The target is an SMI1/KNR4 family protein from Phenylobacterium sp.

Target sequence: MSRRRLRLARRSVAREPIEAELGTALPQDYKDFVRIYDEGEFMEFLGIHVPACRSPHVRFEAEVHAVQKALLDDEGLAYPLWPNPGGLIVFGKTDFGDYLFWLPHGPPENWRVVVWGRGLQKFETFDRDLTEFLAGLATGEILPEDFPEGMLPCDHLFRPSSEFPSATILPSVDAAK

Starting minibinder: MLRELGRRRSGEADSSRPDQFPPVVQQALEAAPDADAWSGIAQTPSGKLYQVRVWRDPDGPPTRWRYDLARLRR

Predicted complex (target, then binder):
């Protein structure tokens, strides 16, 4: 164990670099989820961001800043975004550019999920923590308005990124010609 | 034959802000260098197929693009 890690353990709540940057601990169910599952894809369309992961477009540290740029110029945001006081903290996104956030009110174990749908450009709040939200998606109990219909039953509830092939753009007819 | 699953999803973003596009849409824009519109099939890293359409917003600034996506199944 390096001397640097020992000296940086001055605050048990913000021991991880991302927690220090955010100014708060993250929910334990999220930490358990990312420890068990790592990088991958939930229900074939949803990525949960992972701290310090190899892929920058699902790296928690990168995405918490990127969402500001992606949404700051959108008119009509009903919620502030981190680092504004009480601002939403992004933790996931879909293939369609929807975002999943925590509403960081109270202790991290009480944080609720908020979805921003890219198509409707609307926030939708859920009285669910991360674990309850994902379970609700997987059982079909929950379907945010902007999420894809017809994803259940899915072939894989979770697929690790290590199983992914490289992305490819397939040839097609130019419909706009 | 590929078929669409669920409803199509749409959005818009400025081409000077590539971080505002879903990755498959960003790839589609990069593949269509000289067109005002493009339509094609993109594959995600996990192997999923999407019909992607992008077109320049006729009512917006010159850099404004609109897009839609539809999930496809083999």
């Amino acid at each position: 164990m390096s001397r640097r890690r020992l000296r940086l353990a001055r605050r048990s709540v913000a021991r991880e670099p991302i927690e220090a940057e955010l100014g708060t601990a993250l929910p334990q169910d999220y930490k358990d989820f990312v420890r068990i599952y790592d990088e991958g894809e939930f229900m074939e369309f949803l990525g949960i961001h992972v701290p310090a992961c190899r892929s920058p477009h699902v790296r928690f540290e990168a995405e918490v800043h990127a969402v500001q740029k992606a949404l700051l110029d959108d008119e009509g945001l009903a919620y502030p975004l981190w680092p504004n006081p009480g601002g939403l903290i992004v933790f996931g996104k879909t293939d369609f550019g929807d975002y999943l956030f925590w509403l960081p009110h109270g202790p991290p174990e009480n944080w609720r999920v908020v979805v921003w749908g890219r198509g409707l450009q609307k926030f939708e709040t859920f009285d669910r923590d991360l674990t309850e939200f994902l379970a609700g998606l997987a059982t079909g109990e929950i379907l945010p308005e902007d999420f894809p219909e017809g994803m259940l039953p899915c072939d894989h509830l979770f697929r690790p990124s290590s199983e992914f092939p490289s992305a490819t753009i397939l040839p097609s007819v130019d419909a706009a010609k | 034959m590929l078929r669409e699953l669920g409803r199509r999803r749409s959005g818009e973003a400025d081409s000077s802000r590539p971080d505002q596009f879903p990755p498959v849409v960003q790839q589609a824009l990069e593949a269509a260098p000289d067109a005002d519109a493009w339509s094609g099939i993109a594959q995600t890293p996990s192997g999923k197929l999407y019909q992607v359409r992008v077109w320049r917003d006729p009512d917006g600034p010159p850099t404004r693009w609109r897009y839609d996506l539809a999930r496809l199944r083999r």

All structures and changes in binding described here were predicted by computation, and none was checked by experiment.

## Candidate 1: R71E

For the R71E variant, the predicted strength of binding stayed about the same. R71, on the binder's fourth strand, had formed a salt bridge with target E44, and glutamate put two negative charges close together instead. The binder shifted, losing the hydrogen bond from its S46 backbone to target R159, while its R7 gained hydrogen bonds to the backbone of target M43, E44 and M151. Those gains may have offset the repulsion. The starting sequence remained the working design.

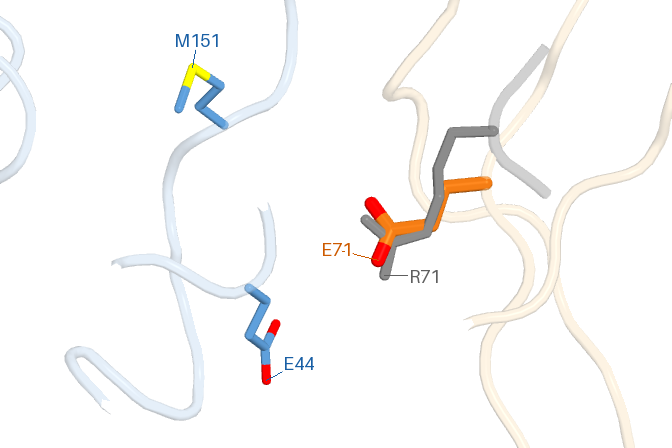
R71E near target E44 and M151, with the old side chain in gray, the new one in orange and target residues in blue. Dashes in these pictures mark polar contacts in a single prediction; only those that persist from model to model count as bonds in the text.

## Candidate 2: Q27H

The binder carrying Q27H roughly matched the working design in predicted binding. Q27, on the first helix, had rested against target I169, whereas histidine found no lasting partner. Binder K48 also lost its hydrogen bond to the backbone of target E44. Neither contact seemed to matter much in this setting, and the replacement was not kept.

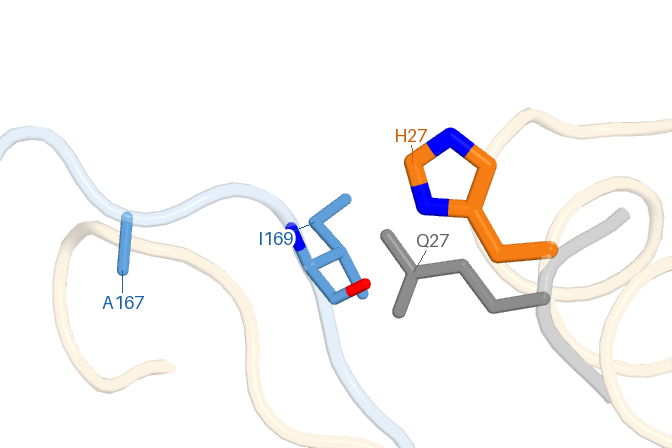
Q27H, shown with target A167 and I169.

## Candidate 3: S46K

For the S46K variant, binding was predicted to deteriorate. S46 sat in a binder loop, where it hydrogen-bonded to target E41, used its backbone to bond to target R159, and lay against target F164. With lysine, the binder could not be placed reliably, so there were no new contacts to inspect. Lysine might look like a natural partner for E41, but its positive charge may have been unwelcome so near R159. Serine stayed.

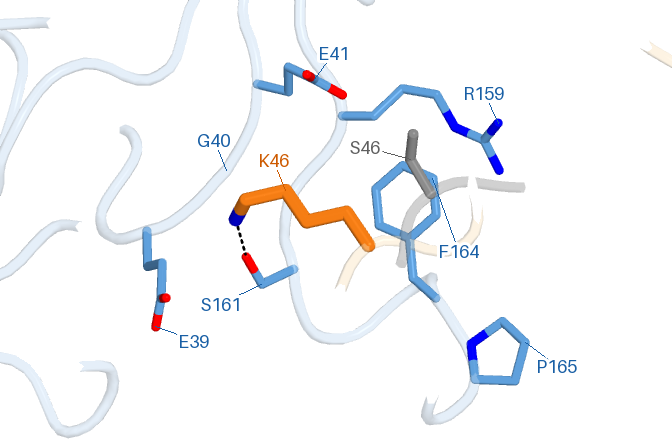
S46K among target residues including E41, R159 and F164.

## Candidate 4: G47W

When G47W was introduced into the working design, modelled binding held steady. G47, on the third strand, had only grazed target P165. Tryptophan spread across target F164, P165 and S166 and hydrogen-bonded to the backbone of target I169. The pose moved as well: binder R7 gained bonds to the target backbone, but binder Q27 left target I169 and binder S46 lost its bond to target R159. The large ring apparently traded one set of contacts for another, and it was not carried forward.

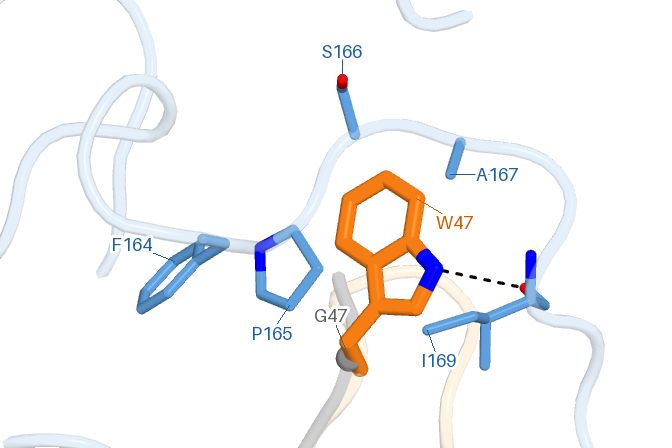
G47W with target F164, P165, S166 and I169, the old binder superimposed on the new pose.

## Candidate 5: W38R

The predicted binding outlook for W38R was positive. On the second strand, W38 had leaned on target I169, and arginine lay against target V173 instead, further along the target's C-terminal tail. Elsewhere, binder R7 gained hydrogen bonds to the backbone of target M43 and E44 and contact with target P148, while binder R71 lost its salt bridge.

The new arginine made no salt bridge itself, so charge pairing was not an evident explanation. Its slimmer, flexible side chain may have let the tail and binder settle together more comfortably. W38R became part of the working design.

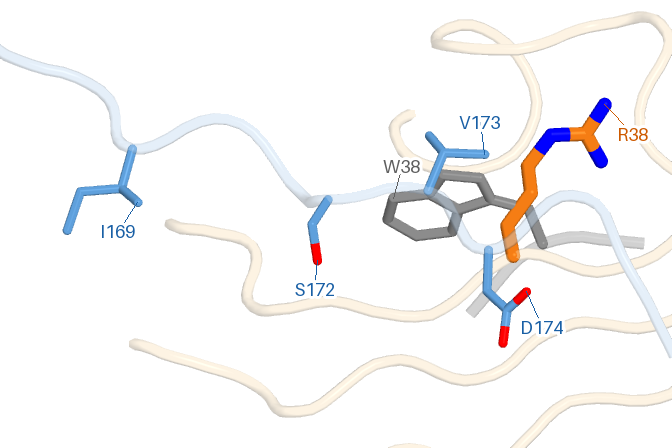
W38R beside target I169, S172, V173 and D174.

## Candidate 6: R71F+R73E

For the R71F+R73E variant, the computed strength of binding shrank. Binder R71 now only brushed target E44, but R73, in the loop beyond the fourth strand, had a salt bridge with target D155. Neither new residue held a stable contact, and binder R7 lost its hold on target G150 and M151, although binder Q43 gained a hydrogen bond to the backbone of target T168. Reversing a charge opposite an aspartate was a plausible cause, but the two replacements were not separated. Both were dropped.

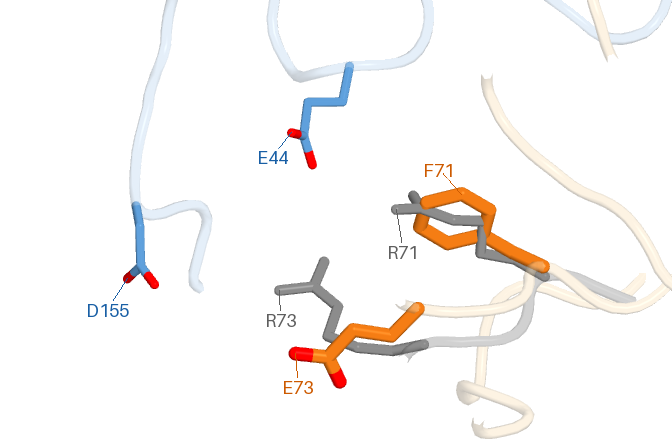
R71F+R73E with target E44 and D155.

## Candidate 7: R17L+S46A

The binder carrying R17L+S46A fell far short of the working design in predicted binding. R17, in a binder loop, had hydrogen-bonded to the backbone of target K69 and A70, and binder S46 to target E41. Leucine and alanine side chains cannot make such bonds, and no dependable pose emerged. Losing polar anchors in two loops could explain the drop, though the share of each was unknown. The working design was unchanged.

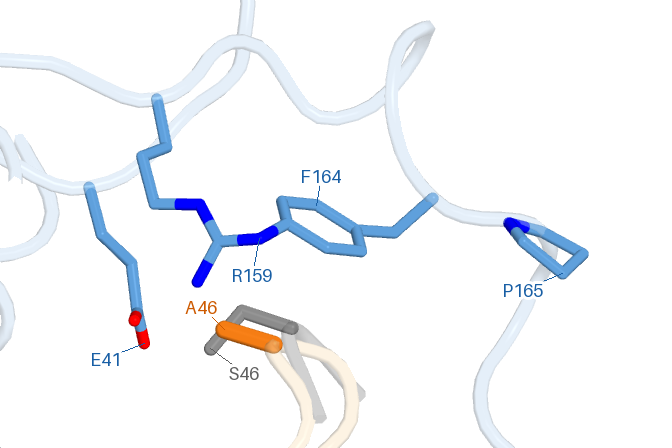
The S46A replacement with target E41, R159, F164 and P165.

## Candidate 8: S46Y

For the S46Y variant, binding was expected to persist essentially unchanged. Tyrosine gave up serine's bonds to target E41 and R159, but hydrogen-bonded to target E39 and nestled against target E39, G40, E41, H57, S161 and F164. Binder Q20 and T44 also picked up contacts with target Q121 and D95, respectively. This loop position evidently had room for a large neutral residue, suggesting that size alone had not been lysine's problem. Serine was retained.

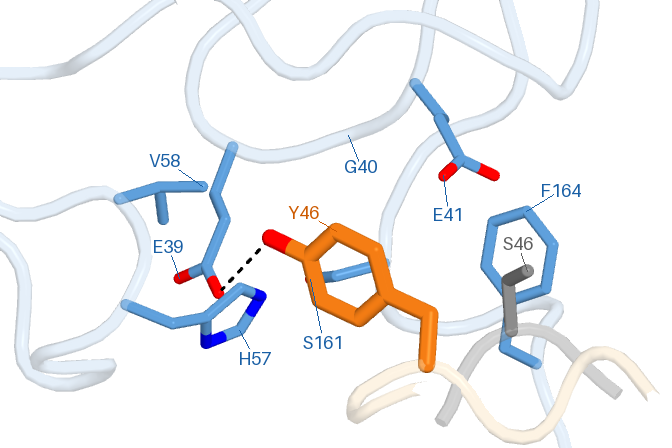
S46Y surrounded by target residues including E39, E41, H57 and F164.

## Candidate 9: I41Q+R56A

When I41Q+R56A was introduced, predicted binding stayed level. I41, on the binder's second strand, had only skimmed target residues I169 through S172, and glutamine was similarly loose against target S172 and V173. Position 56, on the third strand, had no persistent target contact as arginine or alanine. Binder T44 gained contact with target D95, and binder R7 lost a bond to the backbone of target G150. Little had changed at the interface, and neither replacement was kept.

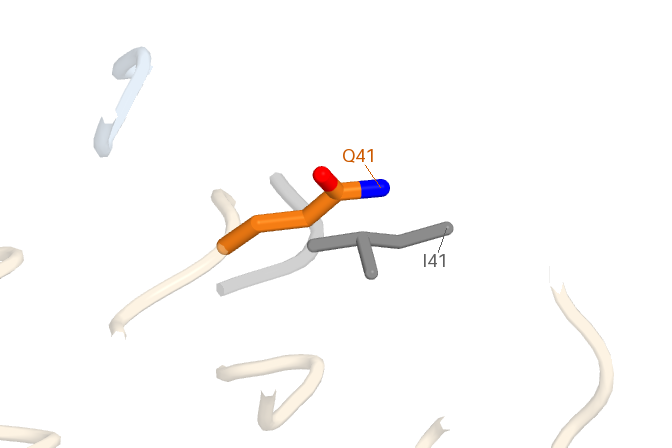
The I41Q replacement, with no target residue near enough to be drawn.

## Candidate 10: T44Y

For T44Y, the computed binding outlook was favorable. Threonine at this second-strand position had made no regular contact with the target. Tyrosine reached both target D95 and P171, linking the body of the target with its tail. Neighboring binder P45 gained contact with target T168, while binder R9 stopped packing against target D146. The longer aromatic side chain probably filled a space that threonine could not span. T44Y joined W38R in the working design.

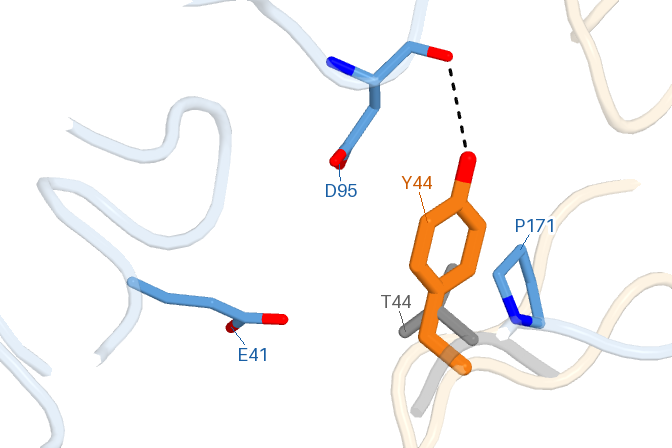
T44Y with target E41, D95 and P171.

## Candidate 11: Y44F+L69Y

For the Y44F+L69Y variant, the predicted strength of binding fell sharply. Binder Y44 had lain against target D95 and P171, and L69, on the fourth strand, against target F96. Afterward there was no trustworthy pose. Removing the hydroxyl at position 44 may have cost a polar interaction, or the larger, more polar residue at 69 may have crowded F96. Either or both could have been responsible, and the pair was discarded.

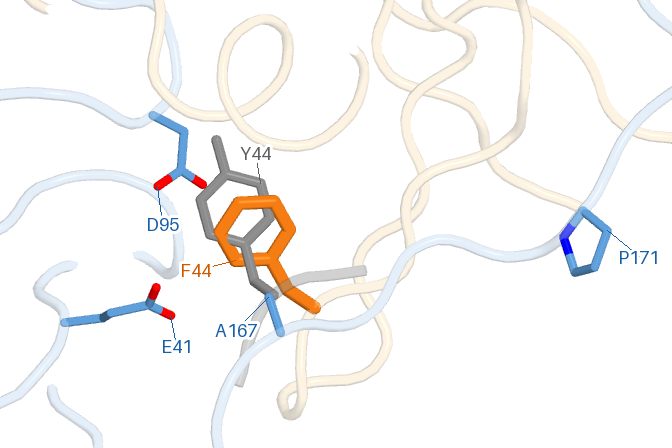
The Y44F replacement with target E41, D95, A167 and P171.

## Candidate 12: R7L

The binder carrying R7L underperformed the working design in modelled binding. R7, in the loop before the first strand, had hydrogen-bonded to the backbone of target M43, E44, G150 and M151 while touching P148 and M151. Leucine sat against target P148, G150 and M151 but could supply none of those bonds.

Further away, binder P45 lost contact with target T168 and I169, and binder S46 with target F164. New contacts from binder Y44 and R71, together with leucine's own packing, apparently did not cover the losses. The replacement was not kept.

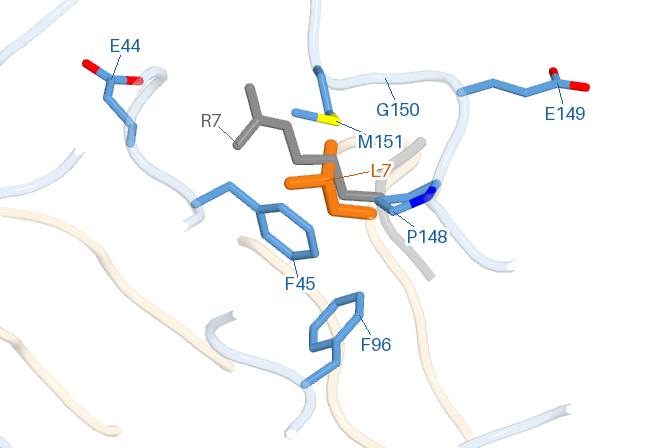
R7L near target residues including E44, P148, G150 and M151.

## Candidate 13: G6P+R7F

For the G6P+R7F variant, binding was predicted to improve. Phenylalanine also gave up arginine's hydrogen bonds, but it kept contact with target P148 and M151 and reached target F45 and F96, which leucine had not done. Proline, like the glycine before it, made only glancing contact near target E149, and binder D19 lost contact with target A70.

An aromatic ring filling this hydrophobic pocket was the most visible explanation. However, proline may also have helped by stiffening the loop, and neither replacement was tested alone. Both entered the working design.

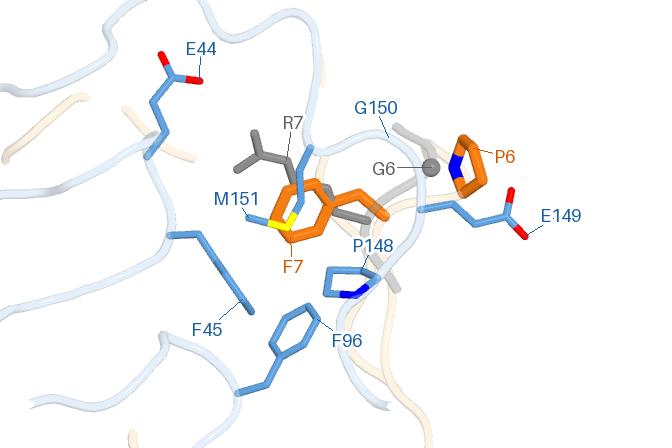
G6P+R7F with target residues including F45, F96, P148, E149 and M151.

## Candidate 14: R71A

When R71A was introduced into the working design, computed binding declined steeply. By this stage binder R71 again formed a salt bridge with target E44, and with alanine the complex had no reliable arrangement. Loss of the bridge could not be the whole story, since even glutamate had been tolerated here in the starting design. That earlier binder had shifted and gained hydrogen bonds through R7, an option that F7 did not offer, so the importance of R71 may have depended on the surrounding design. Arginine stayed.

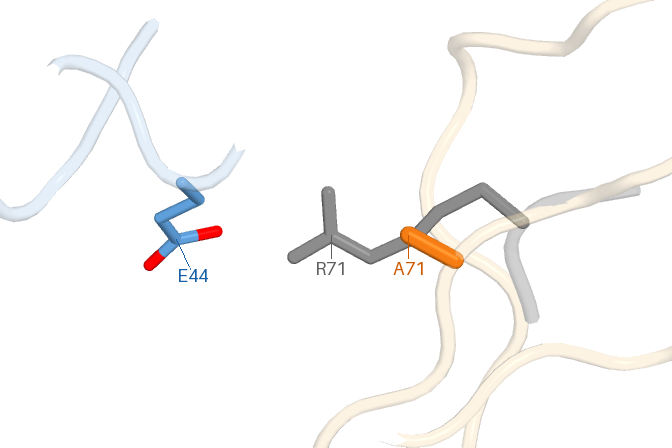
R71A opposite target E44.

## Candidate 15: I41A

The modelled binding outlook for I41A was positive. Isoleucine had made only faint contact with target S172, whereas alanine formed a backbone-to-backbone hydrogen bond with target D174. Binder R8 also paired its backbone with target E149, and binder R9 gained contact with target P148 while leaving target G119. Binder Q20 lost a bond to target R118.

Because the bond to D174 used only main-chain atoms, the small side chain probably helped by letting the tail approach the second strand. That would fit the loose contact seen earlier with the larger glutamine. I41A was added to the working design.

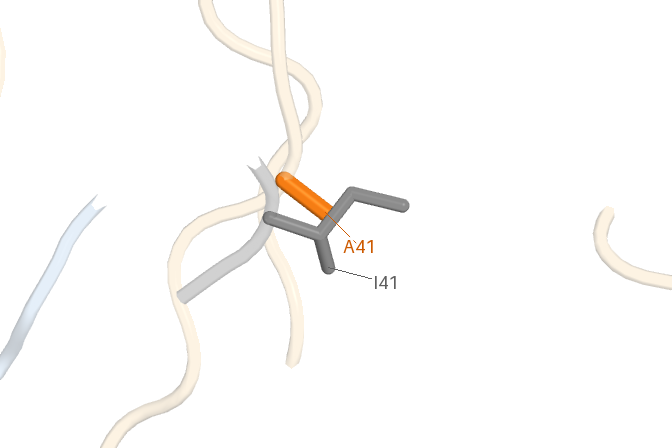
I41A, with no target residue within drawing distance.

## Candidate 16: Q51N

For the Q51N variant, the predicted strength of binding shrank. The replacement shortened an amide side chain on the third strand by one methylene group. Neither residue touched the target consistently, so the contacts did not explain the result. Glutamine was kept.

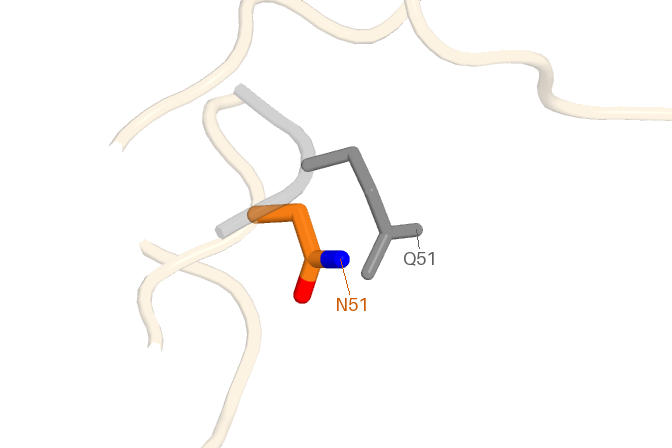
Q51N, with no target residue close enough to appear.

## The resulting design

The best design combined G6P+R7F+W38R+I41A+T44Y. It was predicted to bind far better than the starting minibinder, with a confidently modelled interface.

Final sequence: MLRELPFRRSGEADSSRPDQFPPVVQQALEAAPDADARSGAAQYPSGKLYQVRVWRDPDGPPTRWRYDLARLRR

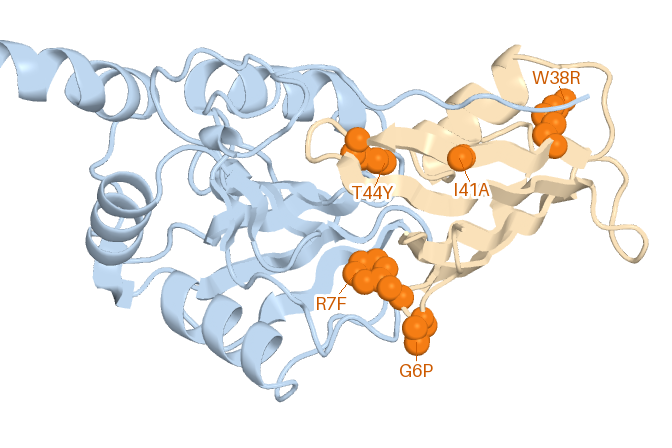
The whole final complex, with the target in pale blue, the binder in pale orange and side chains that differ from the start as orange spheres.

The predictions favored hydrophobic and aromatic packing around target F96, supplied by binder F7, P22, P23, Y50 and L69. At binder position 7, phenylalanine alongside P6 did better than arginine, while leucine alone did worse. At position 44 they favored tyrosine, which in the final model touched target P171 and hydrogen-bonded to the backbone of target D95.

They also favored a second strand accessible to the target's tail. Binder S39, A41 and Q43 paired backbone to backbone with target A176, D174 and S172, four residues further along the tail than at the start. A small side chain at 41 and arginine in place of tryptophan at 38 suited this arrangement.

Around these regions, the models favored positive binder residues facing target acids: R9 with D98 and D146, K48 with E41 and D95, R71 with E44, and R73 with D155. Binder position 46 did best with a neutral hydroxyl-bearing residue, serine or tyrosine. The predictions argued against lysine there, against alanine at 71 in the later design, and against Q51N. They also disfavored the pairs R71F+R73E, R17L+S46A and Y44F+L69Y, without showing which member of each pair did the harm.